# Fitting a helical minibinder to Ubiquitin-related modifier 1

The site on Ubiquitin-related modifier 1 from Vairimorpha poses a mixed chemical problem. Nonpolar side chains on its strands lie beside a stretch rich in aspartate and glutamate. Covering hydrocarbon is generally favorable, but stripping water from a carboxylate is costly, and a binder has to manage both within a small area.

The target sequence: MIVKFSGSSDTTLNNKSYTMHNLKSVRDVFIQIHKDITVEFTNADGSIKDGVLCLLDDSDWELTNCYESDIKNVHTITLINTIHGG

The starting design, a 63-residue minibinder: MSPEEIRAMRDQITDLIIFLVENPSDPEAYRETKEELRRVAKRYYPYLKGSRRGRIVESLLSN

All structures and binding outcomes described here came from computational prediction, not measurement.

At the start, the binder's first helix laid T14, I17, I18 and V21 across target L53, L55, I80 and T82. Binder R10 formed salt bridges with target D60 and E62, and binder E22 hydrogen-bonded to target S6. The binder's third helix contributed R52, R53 and I56. Each variant was built from, and compared with, the best design so far, called the working design. Replacements always refer to the binder, and target residues are marked as such.

## 1. I18A and E22L

The variant carrying I18A and E22L underperformed in silico. In the first helix, I18 had rested against target I80 and E22 had bonded to target S6. Alanine offers less surface and leucine's side chain cannot hydrogen-bond, but the variant could not be placed reliably, so its contacts were unknown.

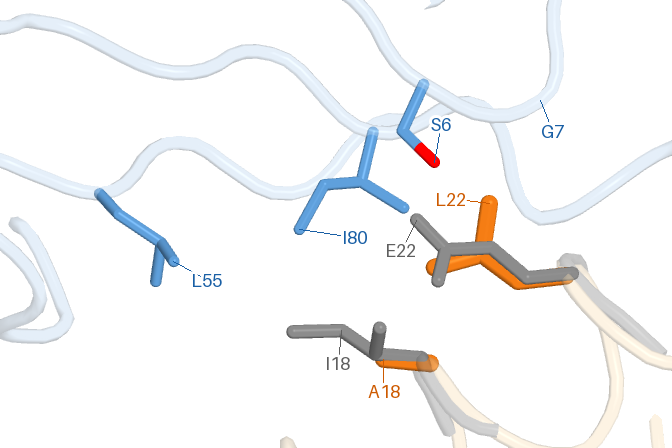
I18A and E22L overlaid on the earlier design's pose near target S6 and I80, with old side chains gray, new ones orange and target residues blue. In every panel, a dashed line is a polar contact in that particular model; the description keeps to bonds found in a majority of the models.

## 2. R10H and R52V

The predicted effect of R10H with R52V was about neutral. H10 traded arginine's salt bridges for a hydrogen bond to target D60, while V52 gave up hydrogen bonds to the backbone of target K49 and V52. The contacts did not explain why these losses were tolerated. The starting design stayed in place.

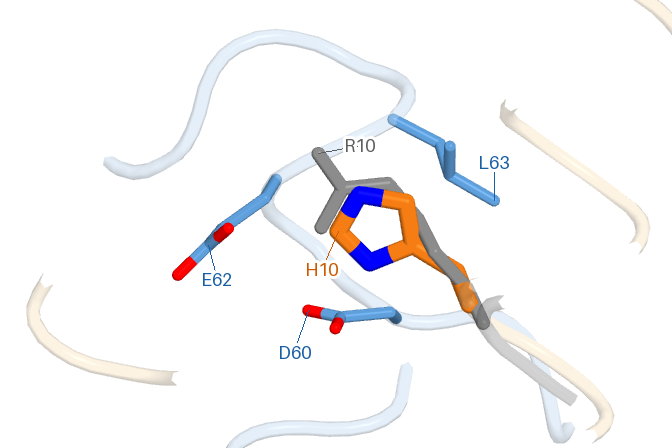
R10H beside target D60, E62 and L63.

## 3. I18R and R53L

Together, I18R and R53L were predicted to improve binding greatly. R18 kept the contact with target I80 and added a salt bridge to target D58. Arginine plausibly suited this border because it combines a hydrocarbon stem with a charged tip.

In the third helix, L53 lost arginine's salt bridge to target D60 but made a backbone hydrogen bond with target E62. Binder R10, T14 and V21 also gained packing. Neither replacement was tested alone, and both entered the working design.

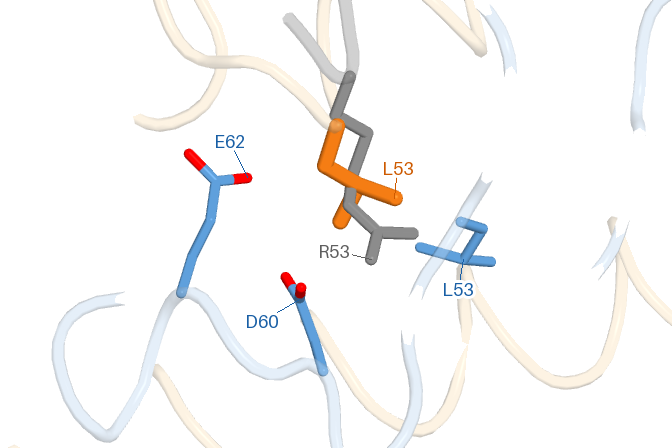
R53L with target L53, D60 and E62.

## 4. R18N and E22R

With R18N and E22R, the design underperformed heavily in silico. The short, neutral N18 still met target I80 but had no salt bridge to target D58. R22 only grazed target S6, where glutamate had hydrogen-bonded. Either loss could have contributed.

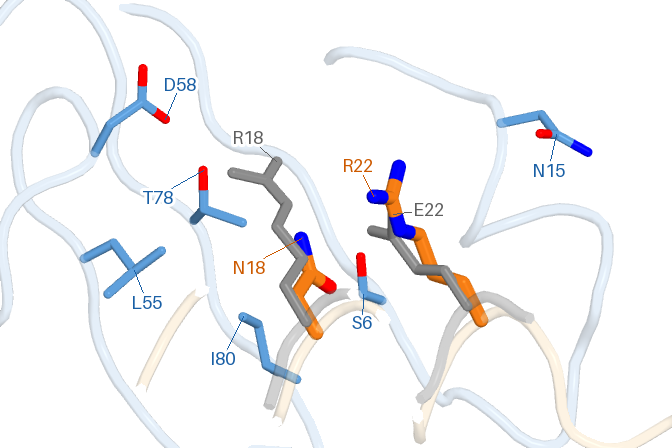
R18N and E22R near target S6, D58 and I80.

## 5. R10Q and L53F

R10Q and L53F had a negative predicted effect. Q10 bonded to the backbone of target D60 but lost the salt bridges, and the one between binder R18 and target D58 disappeared too. The F53 ring settled against target L53 and D60, apparently without making up for the lost charge pairing.

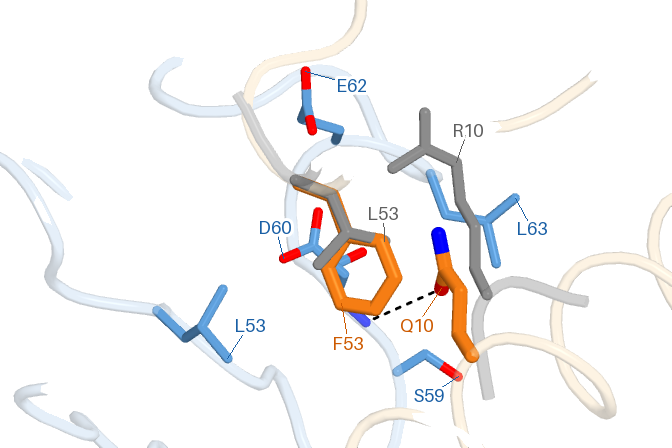
R10Q and L53F among target L53, D60, E62 and L63.

## 6. R10H and S51F

Pairing R10H with S51F left predicted binding essentially unchanged. Histidine again hydrogen-bonded to target D60 in place of the salt bridges. In a binder loop, F51 lay against target E62, which serine had only brushed, while binder I17 lost contact with target L53. Gains and losses may have cancelled, and neither replacement was kept.

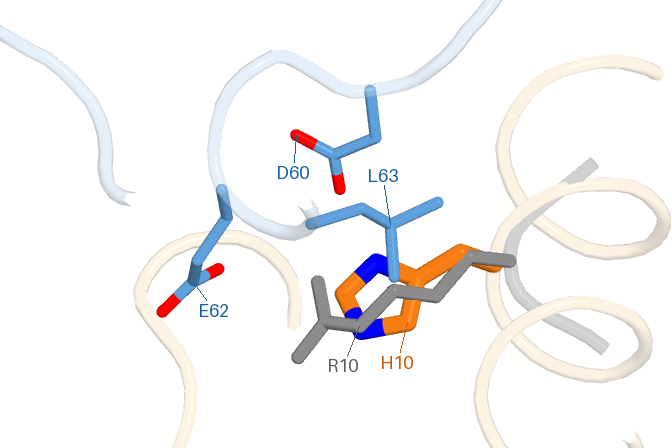
R10H facing target D60, E62 and L63.

## 7. I17V and E22Y

I17V and E22Y were predicted to impair binding. Valine, one carbon smaller than isoleucine, scarcely reached target L53. Y22 gave up the hydrogen bond to target S6 and found no lasting partner, so the first helix seemed to loosen at both positions.

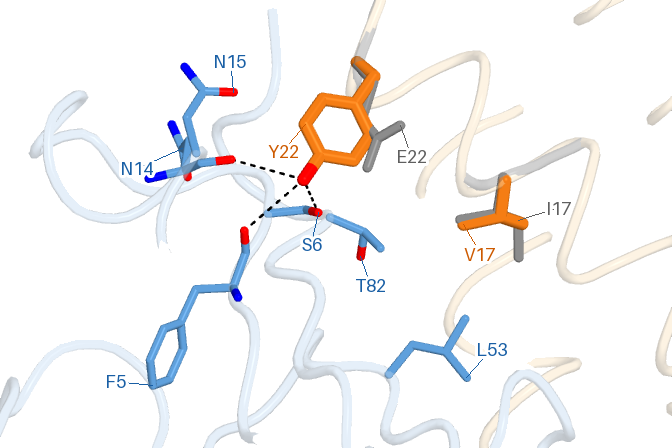
I17V and E22Y near target S6, L53 and T82.

## 8. D11N and R18P

The predicted effect of D11N with R18P was strongly negative. N11, like the aspartate before it, only skimmed the target's acidic loop. P18 lost the salt bridge to target D58 and most of the contact with target I80. Proline also lacks a backbone amide hydrogen, so it may have disturbed the first helix.

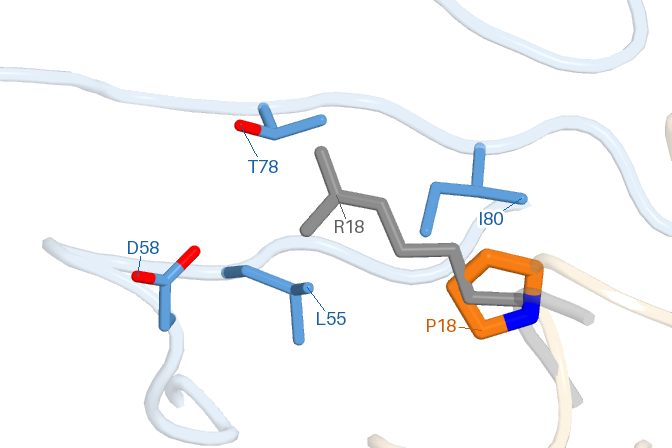
R18P beside target L55, D58 and I80.

## 9. T14S and R52Q

The variant with T14S and R52Q outperformed the working design in silico. R52 had bonded to the backbone of target K49 and V52. Q52 instead hydrogen-bonded to target W61, a role suited to its amide, and kept a backbone hydrogen bond with target E62.

The smaller S14 largely withdrew from target L53 and L55, while binder D11 gained a hydrogen bond to target S59. The new polar contacts may have outweighed the lost packing. Both replacements were carried forward.

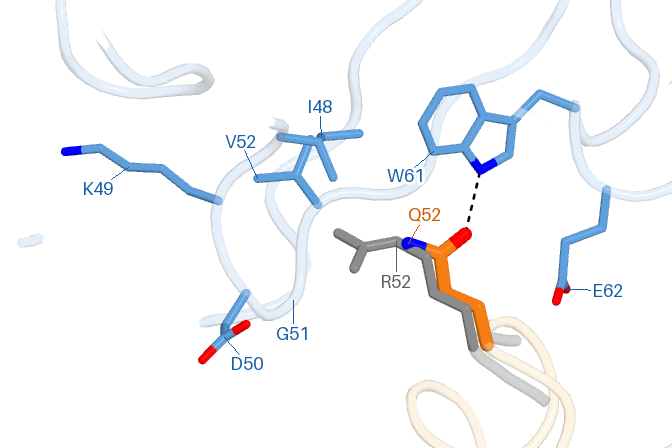
R52Q with target K49, V52, W61 and E62.

## 10. D11N and R39E

D11N combined with R39E underperformed in silico. N11 still touched target S59 but no longer hydrogen-bonded to it, perhaps because an amide is a weaker acceptor than a carboxylate. Position 39, in the binder's second helix, had no stable target contact before or after, so the contacts could not reveal any effect of its charge reversal.

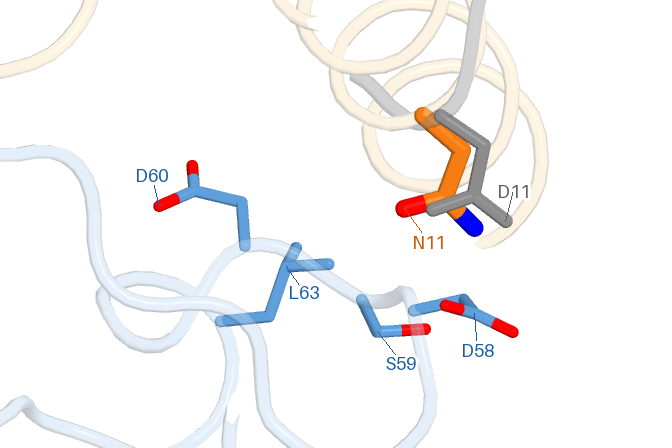
D11N near target D58, S59 and D60.

## 11. R10E and D11Q

R10E and D11Q were predicted to impair binding severely. E10 put a negative charge next to target D60 and E62, where arginine had formed salt bridges. Q11 hydrogen-bonded to target S59 and the backbone of target D58, which made repulsion at E10 the likelier cause, although it was not isolated.

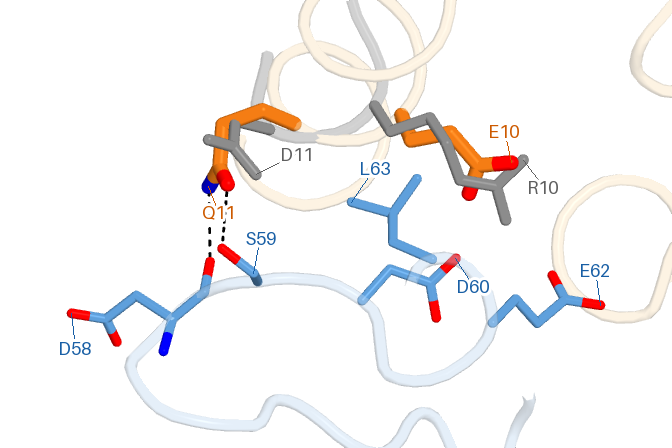
R10E and D11Q opposite target D58, S59, D60 and E62.

## 12. S14A and E22Q

For S14A with E22Q, the predicted effect was sharply negative. A14 remained at the fringe of target L53 and L55, and Q22 kept the hydrogen bond to target S6 while losing its packing there. These modest shifts did not explain so large a drop. The missing hydroxyl or charge may have mattered.

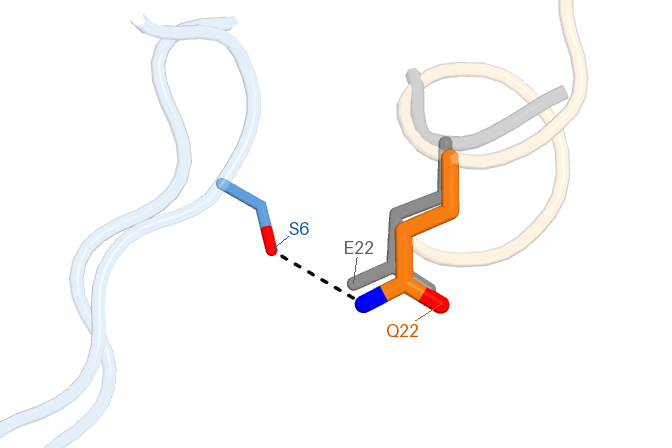
E22Q beside target S6.

## 13. R10V and R18K

The R10V and R18K variant underperformed by a wide margin in silico. V10 touched target D60 and L63 but could form no salt bridges. K18 stayed against target I80 yet, despite its charge, did not pair with target D58. Arginine's longer reach and broader charged group may have fitted that gap better.

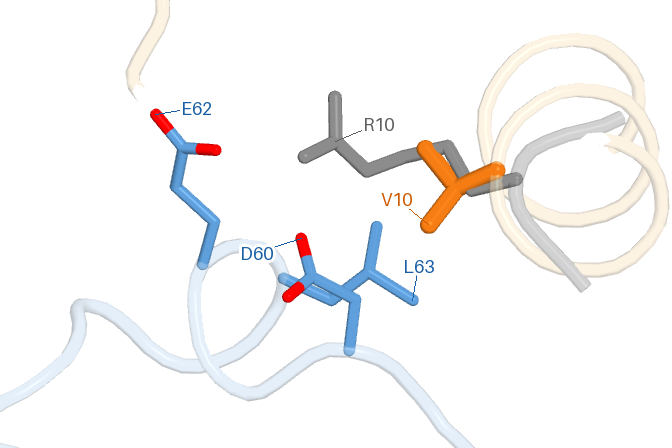
R10V near target D60, E62 and L63.

## 14. V21D and Q52A

V21D and Q52A were predicted to impair binding greatly. No dependable bound arrangement emerged, leaving only the old contacts to reason from. V21 had nestled against target S6, I80 and T82, where burying a carboxylate would probably be costly. Alanine also removed the amide that had bonded to target W61.

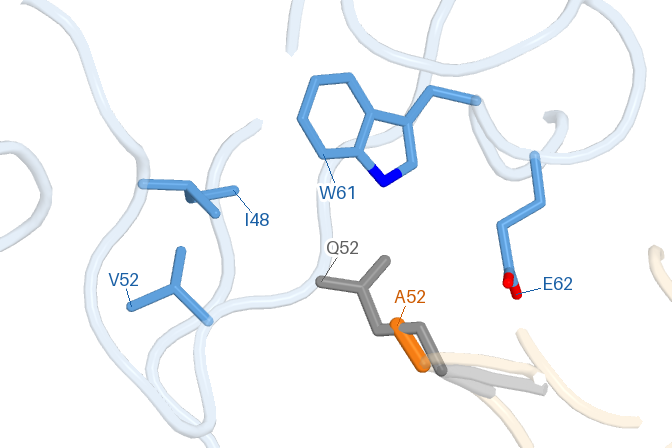
Q52A overlaid on the earlier design's pose near target W61 and E62.

## 15. E22I and L53V

E22I with L53V had a large negative predicted effect. I22 touched target S6 without hydrogen-bonding. V53 retained the backbone bond with target E62 but lost the contact that leucine by then made with target L53, and binder L60 parted from target T82. Both new side chains branch at the beta carbon, which may also have suited the helices poorly.

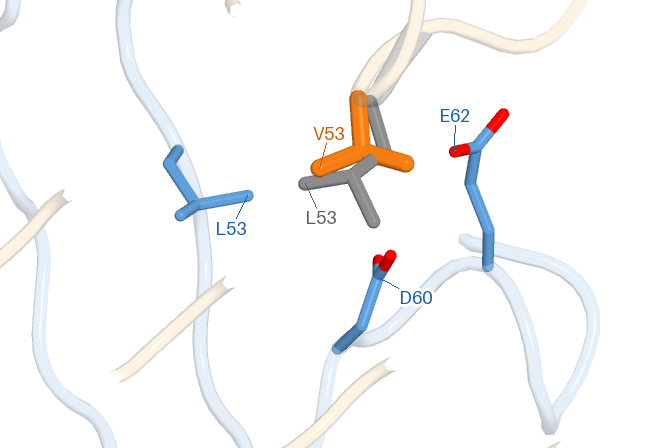
L53V with target L53, D60 and E62.

## 16. I17N and E22S

Introducing I17N and E22S made the design underperform markedly in silico. Its position on the target was too uncertain to assign contacts. Asparagine put a polar group where isoleucine had covered target L53, and serine may have been too short to reach target S6.

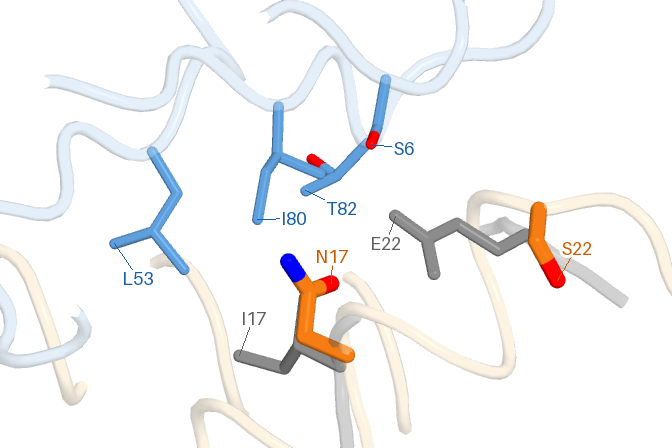
I17N and E22S overlaid on the earlier design's pose near target S6, L53, I80 and T82.

## 17. D11Q and L60Q

The predicted effect of D11Q and L60Q was negative. Q11 bonded to the backbone of target D58 instead of to target S59. Late in the third helix, Q60 hardly met target T82, against which leucine had rested, and binder I17 lost contact with target L53. Weaker nonpolar packing was a plausible cause.

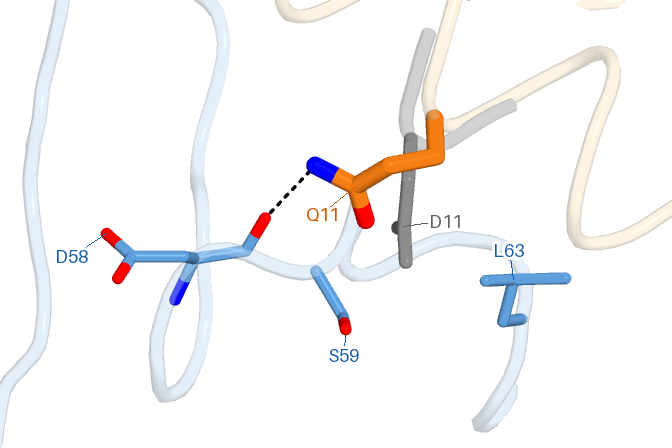
D11Q near target D58, S59 and L63.

## 18. L60V and N63Q

L60V and N63Q were predicted to improve binding. Valine preserved the contact with target T82. At the binder's C-terminus, N63 had lacked a stable partner, whereas Q63 hydrogen-bonded to the backbone of target T82 and H84. Its extra methylene probably supplied the reach, though the replacements were not tested separately. Both joined the working design.

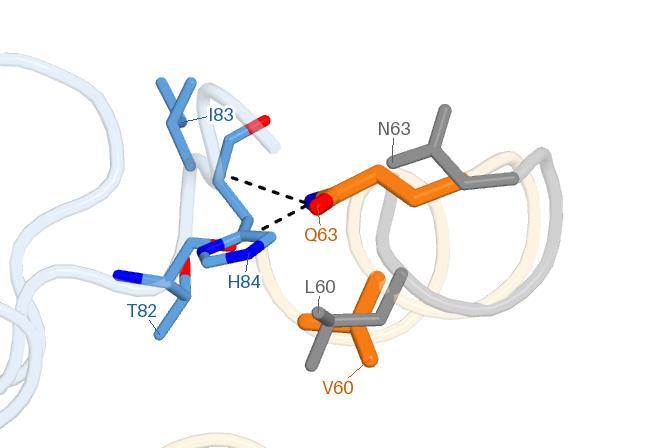
L60V and N63Q beside target T82, I83 and H84.

## 19. R7Y and E22D

The variant bearing R7Y and E22D underperformed badly in silico. In the first helix, Y7 lay more fully against target L63 than arginine had. The shorter D22 kept its charge and the hydrogen bond to target S6 but lost packing there, and binder D11 lost its bond to target S59. The helix may have shifted, though the contacts only partly explained the size of the drop.

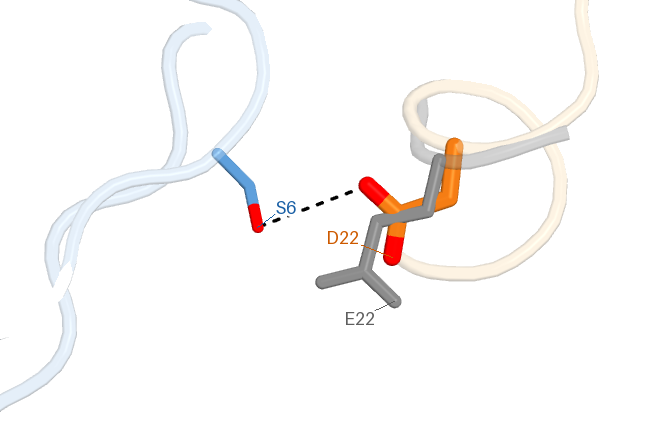
E22D next to target S6.

## The final design and what the target favors

The best design was variant 18, which combined T14S, I18R, R52Q, R53L, L60V and N63Q. It far outperformed the starting design in silico, and its interface was predicted with confidence.

Its sequence: MSPEEIRAMRDQISDLIRFLVENPSDPEAYRETKEELRRVAKRYYPYLKGSQLGRIVESVLSQ

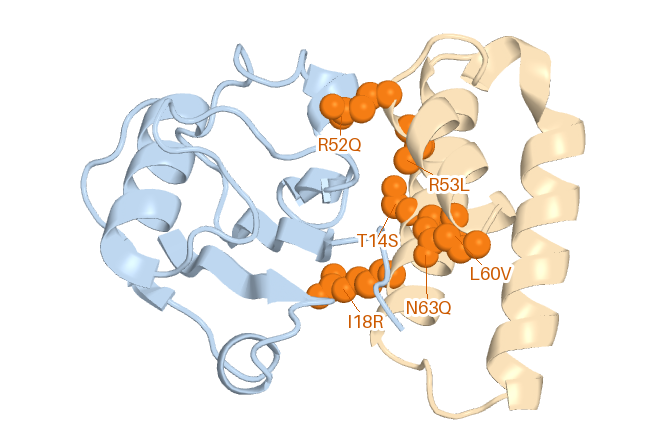
The final complex, with the target pale blue, the binder pale orange and side chains that differ from the start as orange spheres.

Because replacements came in pairs, preferences at single positions remained inferences. The predictions favored a nonpolar center, with binder I17, V21, I56 and V60 covering target L53, I80 and T82. Beside it they favored arginines, R10 for target D60 and E62 and R18 for target D58, even though R18 also lay near the like charge of target K4. Histidine was tolerated at binder position 10.

Around the rim, the predictions favored hydrogen-bonding side chains of the right length: D11 for target S59, E22 for target S6, Q52 for target W61 and Q63 for the backbone of target T82 and H84. Every variant that replaced E22 underperformed, even with glutamine or aspartate. The best design also had serine at position 14 and leucine at position 53.

On the binder, the predictions argued against an acid at position 10, giving up arginine at position 18, proline within the first helix, and smaller or polar side chains at positions 17 and 21 in the nonpolar center.